Biochemist: The target is a molybdopterin cofactor sulfurase domain containing protein from Gammaproteobacteria, or one domain of it: MSRFLSNIQAGRLEWIGLRPERQAPMRVVEQALAIADRGLQGDRRAVGSKGAARQITIISDEFIQSIAENLGREFISPDLLRRNLVVSGLKLNALHYQYIQIGDAVFQLTATCHPCSRMDSTLGEGGLAAMLGYGGMCANIIESGKIQCGDTVLYLPPGTYQDRQMILC

The starting binder is a nanobody: QVQLQESGGGLVQAGGSLRLSCAASGYTFSAYPTGWYRQAPGKEREFVAAISLGGVAVYADSVKGRFTISRDNAKNTVYLQMNSLKPEDTAVYYCAAGDIADGRQPTYWGQGTQVTVSS

Predicted structure:
């Protein structure tokens, strides 16, 4: 019996954004191809060096609401935060170096994603301060695959991922 | 073109219920939060409720426990269920969507639907 999944709630992929060019507005999409060791197809990071430490950025919907509250606002549009994925129902920041599966793709959460100093110009006065501790997670793409809004986000405990790789061999 | 169309307003007795709908088109509805605002005669427009992408609802204190916001992304629609209505709830109700309110205003607004609560 997989004891790991009984203790972790599944999340949901709510939103996907791509950055096709430097400083361009994000392009919101319903689905994307995650490319192992690179990034999301169509995102500028996907054409960079292989093995970069920050291939994709993920933030929770719950964190976005906390940022909005910190700024005294009812809500904030996700595309202003310049994260690639918004997920709900999973405590991402507790999953350092752990694996998650979204659709056909597998990701490893690698680091807390600190907000950029430009957040004051993007979100207005206090924007950087409002995001401190709420910037989400950076991740690497371990297995390529299609992801789409509405996909379940599954935590993959260490043994589960290794067992899955052996089966696919 | 972006359109937000409210419906479901009307006249109702105090203590009654109404359900407002806001049908959205011309943009990616599921990618943005959506909210309800209202404006009574002679007053400033005020926030009523909003719902996040993941379904987290926020309410003005004056409506907490009586109003429920929900969204259906398949129908591009946001709902406001209004129970235990009071004469003070009489207002034009607006659906709103868009970016952050650093000017404290959503980007897109509907034309509004009148709700009148008689005593």

Where does it sit?

Structural biologist: Against the target's Arg73 to Leu80 stretch, a helix bearing Asp61, Glu62 and Gln65, and strand residues Glu14 and Trp15. Numbering is sequential along each chain. All structures and binding effects here are computed, not measured.

Biochemist: The first trial is L53G, in CDR2. Which binds more tightly, the variant or the start?

Structural biologist: The start, by a wide predicted margin, so it remains the working design. Leu53 rests against the target's Glu14, Trp15 and Pro78. Glycine leaves no reliable binding arrangement, suggesting that this largely hydrophobic contact is an anchor.

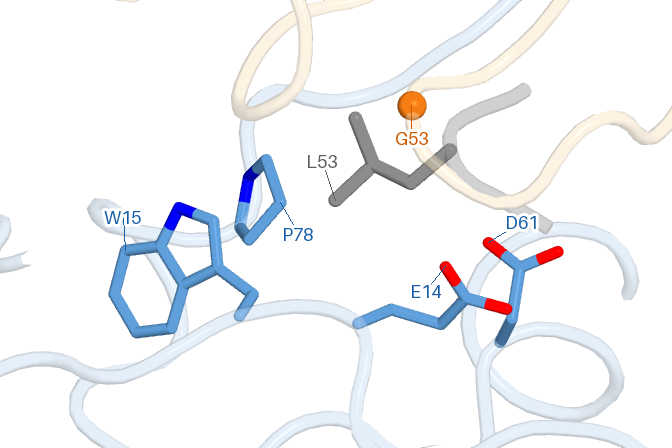
L53G overlaid on the earlier pose, with the old side chain gray, the new residue orange, and target Glu14, Trp15, Asp61 and Pro78 blue. Here and below, any dashes link polar atoms that lie close in one sampled model; the text counts only contacts that most of the models share.

Biochemist: What happens to predicted affinity with S52L, next door?

Structural biologist: It falls sharply. Ser52 hydrogen-bonds to target Asp61 and lies against Gln65. With leucine the nanobody cannot be placed with confidence, perhaps because leucine is bulkier and lacks the hydroxyl. Serine stays.

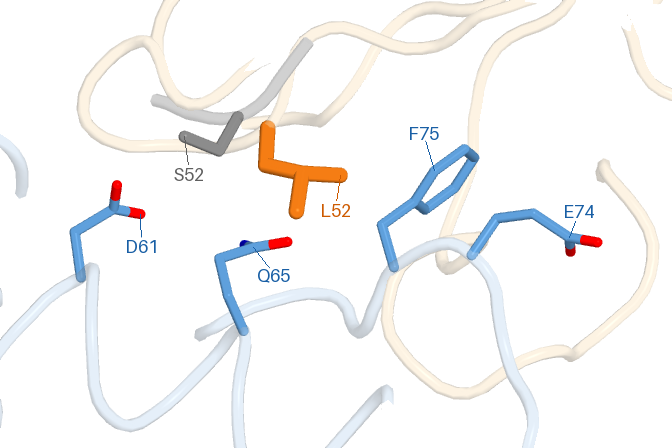
S52L overlaid on the earlier pose, with target Asp61, Gln65, Glu74 and Phe75.

Biochemist: Can I order D99L, in CDR3, without losing binding?

Structural biologist: Yes, binding is expected to improve. Asp99 touches target Ser77 but sits near Asp79, another negative charge. Leucine contacts target Phe75 and hydrogen-bonds to Ser77 through its backbone. Trading repulsion for hydrophobic contact probably helps. Elsewhere, binder Tyr37 meets target Glu74, while binder Arg104 approaches the target's similarly charged Arg73. D99L joins the working design.

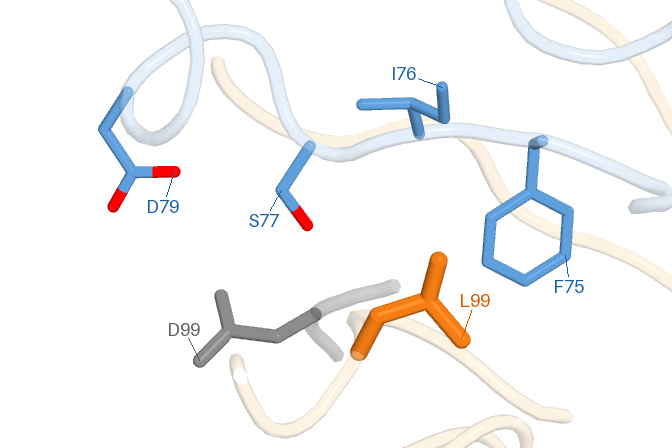
D99L with target Phe75, Ile76, Ser77 and Asp79.

Biochemist: Compare Y32D, in CDR1, with that design. Which is tighter?

Structural biologist: The working design is predicted to be far tighter, and keeps Tyr32. The tyrosine lies against target Ser77, whereas aspartate gives no dependable pose. It removes the ring and may be repelled by target Asp79.

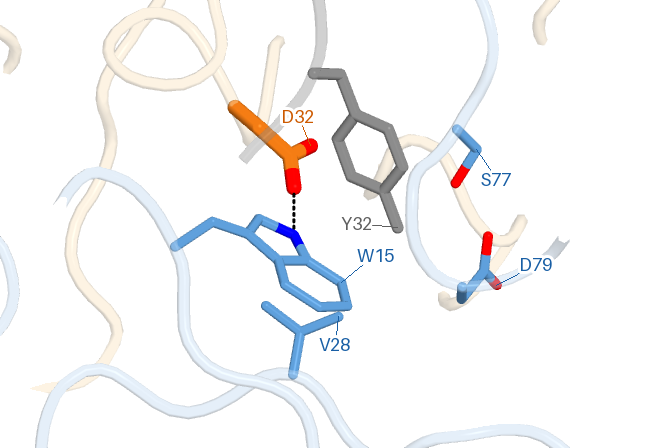
Y32D with target Trp15, Val28, Ser77 and Asp79.

Biochemist: How does V56N, in CDR2, change predicted affinity?

Structural biologist: It holds about steady. Asparagine touches target Gln65 as valine does, so a polar group seems tolerable. Binder Leu53 gains contact with target Val86, and target Arg73 bonds to the binder's Gly103 backbone while parting from its Arg104. With no net gain, valine stays.

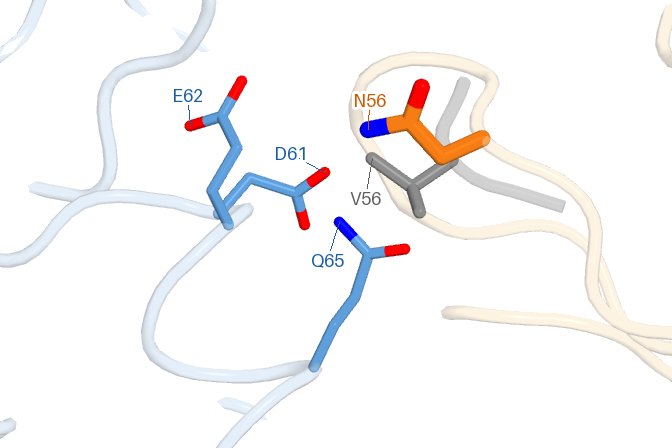
V56N with target Asp61, Glu62 and Gln65.

Biochemist: Is I100G, in CDR3, safe to order?

Structural biologist: Yes, modelled binding improves. Ile100 touches target Leu80 in the start but has no consistent partner in the working design. Glycine only grazes target Ser77 and Asp79. However, binder Gly103 gains a backbone-to-backbone hydrogen bond with Ser77, as Leu99 loses its bond there. Glycine may let the loop settle more comfortably. This replacement is carried forward.

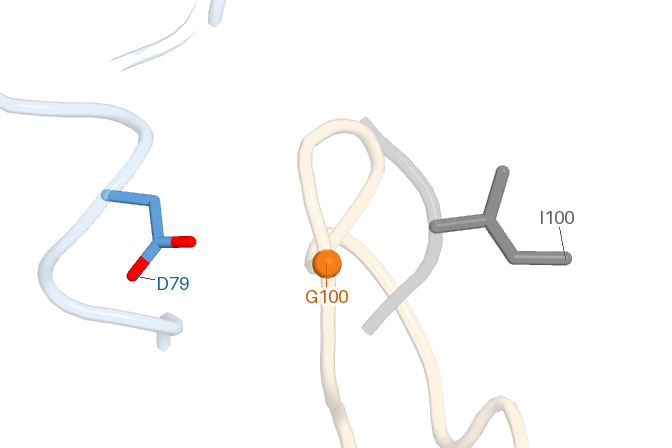
I100G near target Asp79, with the old binder overlaid on the new pose.

Biochemist: Which holds the target better, G103V in the same loop or the working design?

Structural biologist: Neither; the predictions look equivalent. Gly103's backbone bond to target Ser77 gives way to valine's contacts with Arg73 and Leu123, plausibly an even exchange. Glycine is retained.

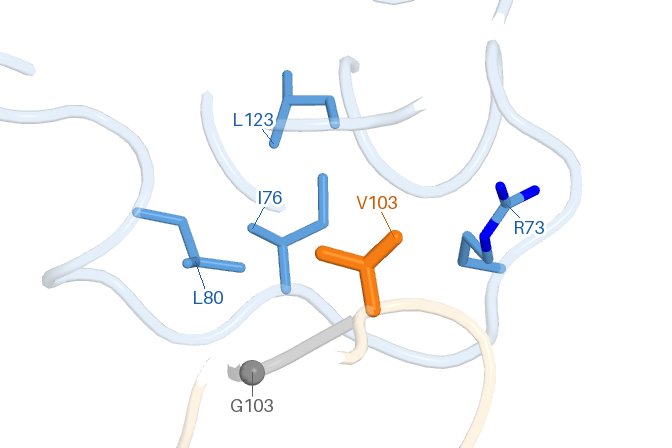
G103V with target Arg73, Ile76, Leu80 and Leu123, the old binder overlaid on the new pose.

Biochemist: Describe the effect of G54R, in CDR2.

Structural biologist: Predicted affinity drops steeply, so Gly54 stays. Its backbone hydrogen-bonds to target Asp61, and the arginine variant finds no convincing placement. Nearby acidic residues might seem to welcome a positive charge, but the loop probably needs glycine's small size or backbone freedom.

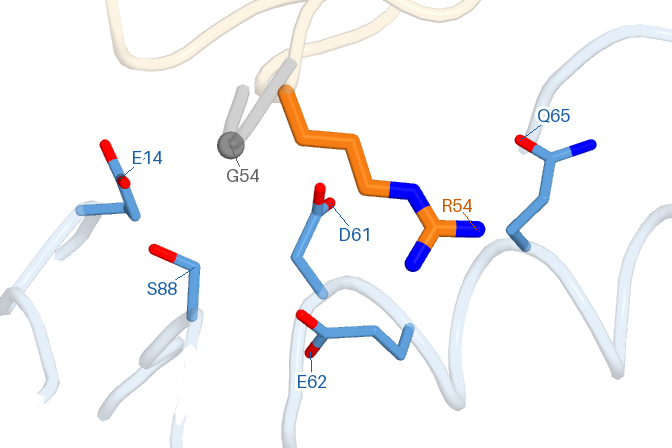
G54R with target Glu14, Asp61, Glu62, Gln65 and Ser88.

Biochemist: Could I order Y32H without worrying about binding?

Structural biologist: No, a large loss is predicted. Tyr32 now only brushes target Val28, Ser77 and Asp79, and histidine makes no lasting contact. Binder Gly103 loses its bond to Ser77, and binder Pro106 leaves target Phe75, though Leu99 gains contact there. Tyrosine may support the neighboring loop, and it stays.

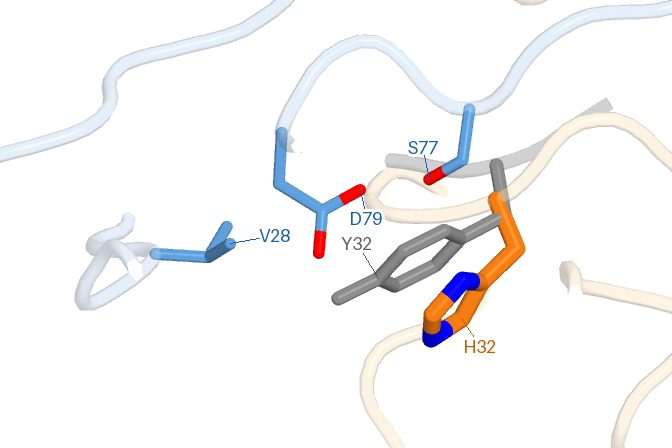
Y32H with target Val28, Ser77 and Asp79.

Biochemist: Between S30N, also in CDR1, and the working design, which binds more tightly?

Structural biologist: The predictions favor the working design, so serine remains. Ser30 skims target Glu14, while asparagine hydrogen-bonds to its backbone. Binder Ala31, Pro33 and Leu99 gain contacts with target Val28, Ser77 and Ile76, respectively. Yet the binder again loses Gly103's bond to Ser77 and Pro106's contact with Phe75, so the rearrangement may cost more than it returns.

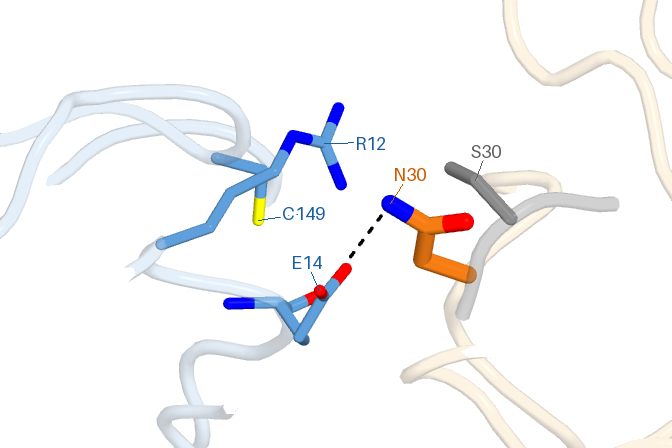
S30N with target Arg12, Glu14 and Cys149.

Biochemist: What does Y32R do to predicted affinity?

Structural biologist: It falls a long way. Tyrosine's light contacts with target Val28, Ser77 and Asp79 give way to an uncertain pose. Since aspartate, histidine and arginine all fare badly, tyrosine's large aromatic ring likely matters more than charge. It is kept.

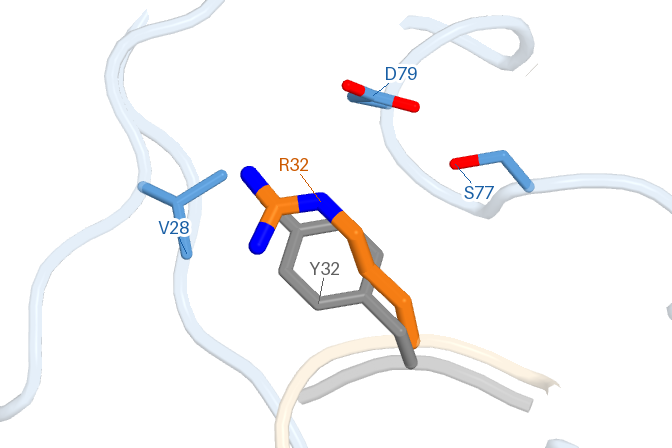
Y32R with target Val28, Ser77 and Asp79.

Biochemist: Can I order G100Y and expect to keep binding?

Structural biologist: No, predicted binding weakens. Where glycine lightly touches target Ser77 and Asp79, tyrosine presses against Asp79, and binder Gly103 loses its Ser77 bond. Glycine outperforms both isoleucine and tyrosine, suggesting that bulk hinders this loop, so it stays.

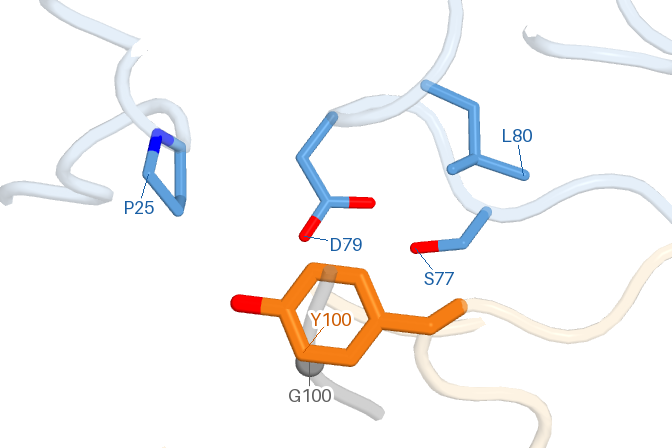
G100Y with target Pro25, Ser77, Asp79 and Leu80, the old binder overlaid on the new pose.

Biochemist: Set V56I beside the working design. Which is tighter?

Structural biologist: V56I is predicted to be, and it becomes the working design. Valine contacts target Gln65, while the longer isoleucine also reaches Asp61 and Glu62. Covering more of that helix probably explains the gain. Binder Gly103 loses its Ser77 bond here too, so that bond appears dispensable and is unlikely to explain the earlier losses alone.

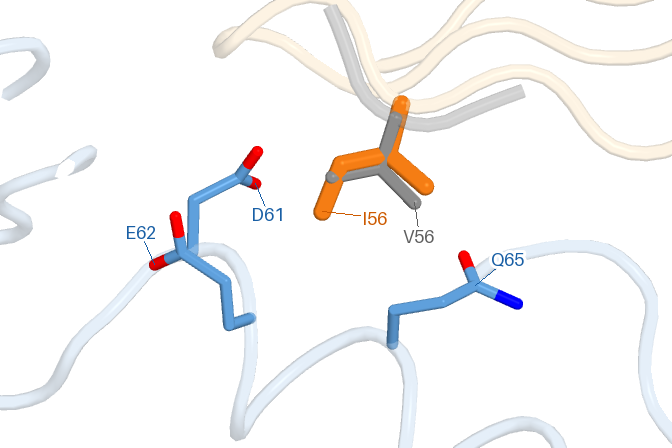
V56I with target Asp61, Glu62 and Gln65.

Biochemist: How does predicted affinity respond to I56T?

Structural biologist: It declines greatly. Isoleucine's spread across target Asp61, Glu62 and Gln65 shrinks to a glancing touch on Asp61, although binder Leu53 gains target Val86. Because the earlier trial tolerates asparagine, lost helix contact is a likelier cause than polarity alone. Isoleucine stays.

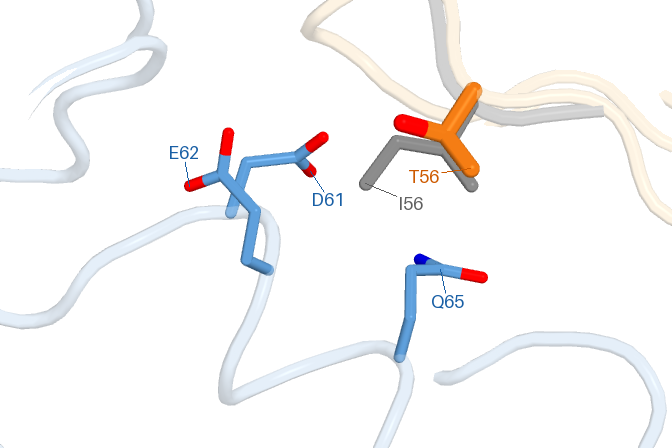
I56T with target Asp61, Glu62 and Gln65.

Biochemist: Would A50W, in CDR2, be safe to order?

Structural biologist: Yes, binding is expected to hold steady. Alanine touches target Phe75, and tryptophan reaches Glu74 as well. There seems to be room, but the contacts don't explain why the extra surface brings no benefit. Alanine remains.

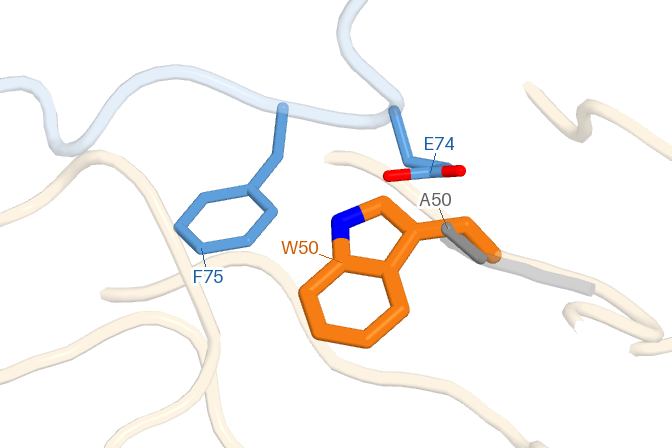
A50W with target Glu74 and Phe75.

Biochemist: Which design ranks highest overall?

Structural biologist: The one carrying V56I, D99L and I100G. It has a confidently modelled interface and is predicted to bind far better than the start: QVQLQESGGGLVQAGGSLRLSCAASGYTFSAYPTGWYRQAPGKEREFVAAISLGGIAVYADSVKGRFTISRDNAKNTVYLQMNSLKPEDTAVYYCAAGLGADGRQPTYWGQGTQVTVSS

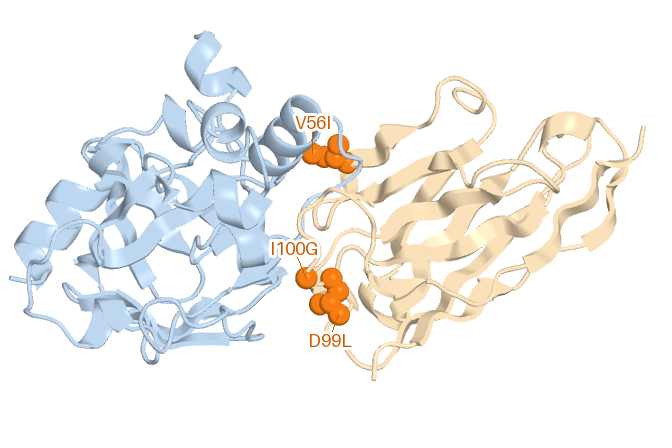
The final complex, with the target pale blue, the binder pale orange and side chains that differ from the start as orange spheres.

Biochemist: So what does this target want from a binder?

Structural biologist: The predictions favor a closely fitted CDR2: small Ser52 and Gly54 hydrogen-bonding to target Asp61, hydrophobic Leu53 against Trp15 and Pro78, and Ile56 spanning Asp61, Glu62 and Gln65. In CDR1 they favor Ser30 over asparagine, and tyrosine at 32, which ends up against target Pro78. In CDR3 they prefer uncharged Leu99, though it has no steady contact in the final model, and flexible Gly100, whose backbone now bonds to target Ser77.

Around these, binder Pro33, Ala50 and Pro106 meet target Phe75, framework Tyr37 and Phe47 meet Glu74, and Ala31's backbone bonds to Trp15, although of those binder positions only 50 is varied.

The predictions argue against negative charge near target Asp79, bulk at binder positions 52, 54 and 100, trimming Leu53 or Ile56, and replacing Tyr32 with histidine or a charged residue. An added contact does not by itself improve predicted binding.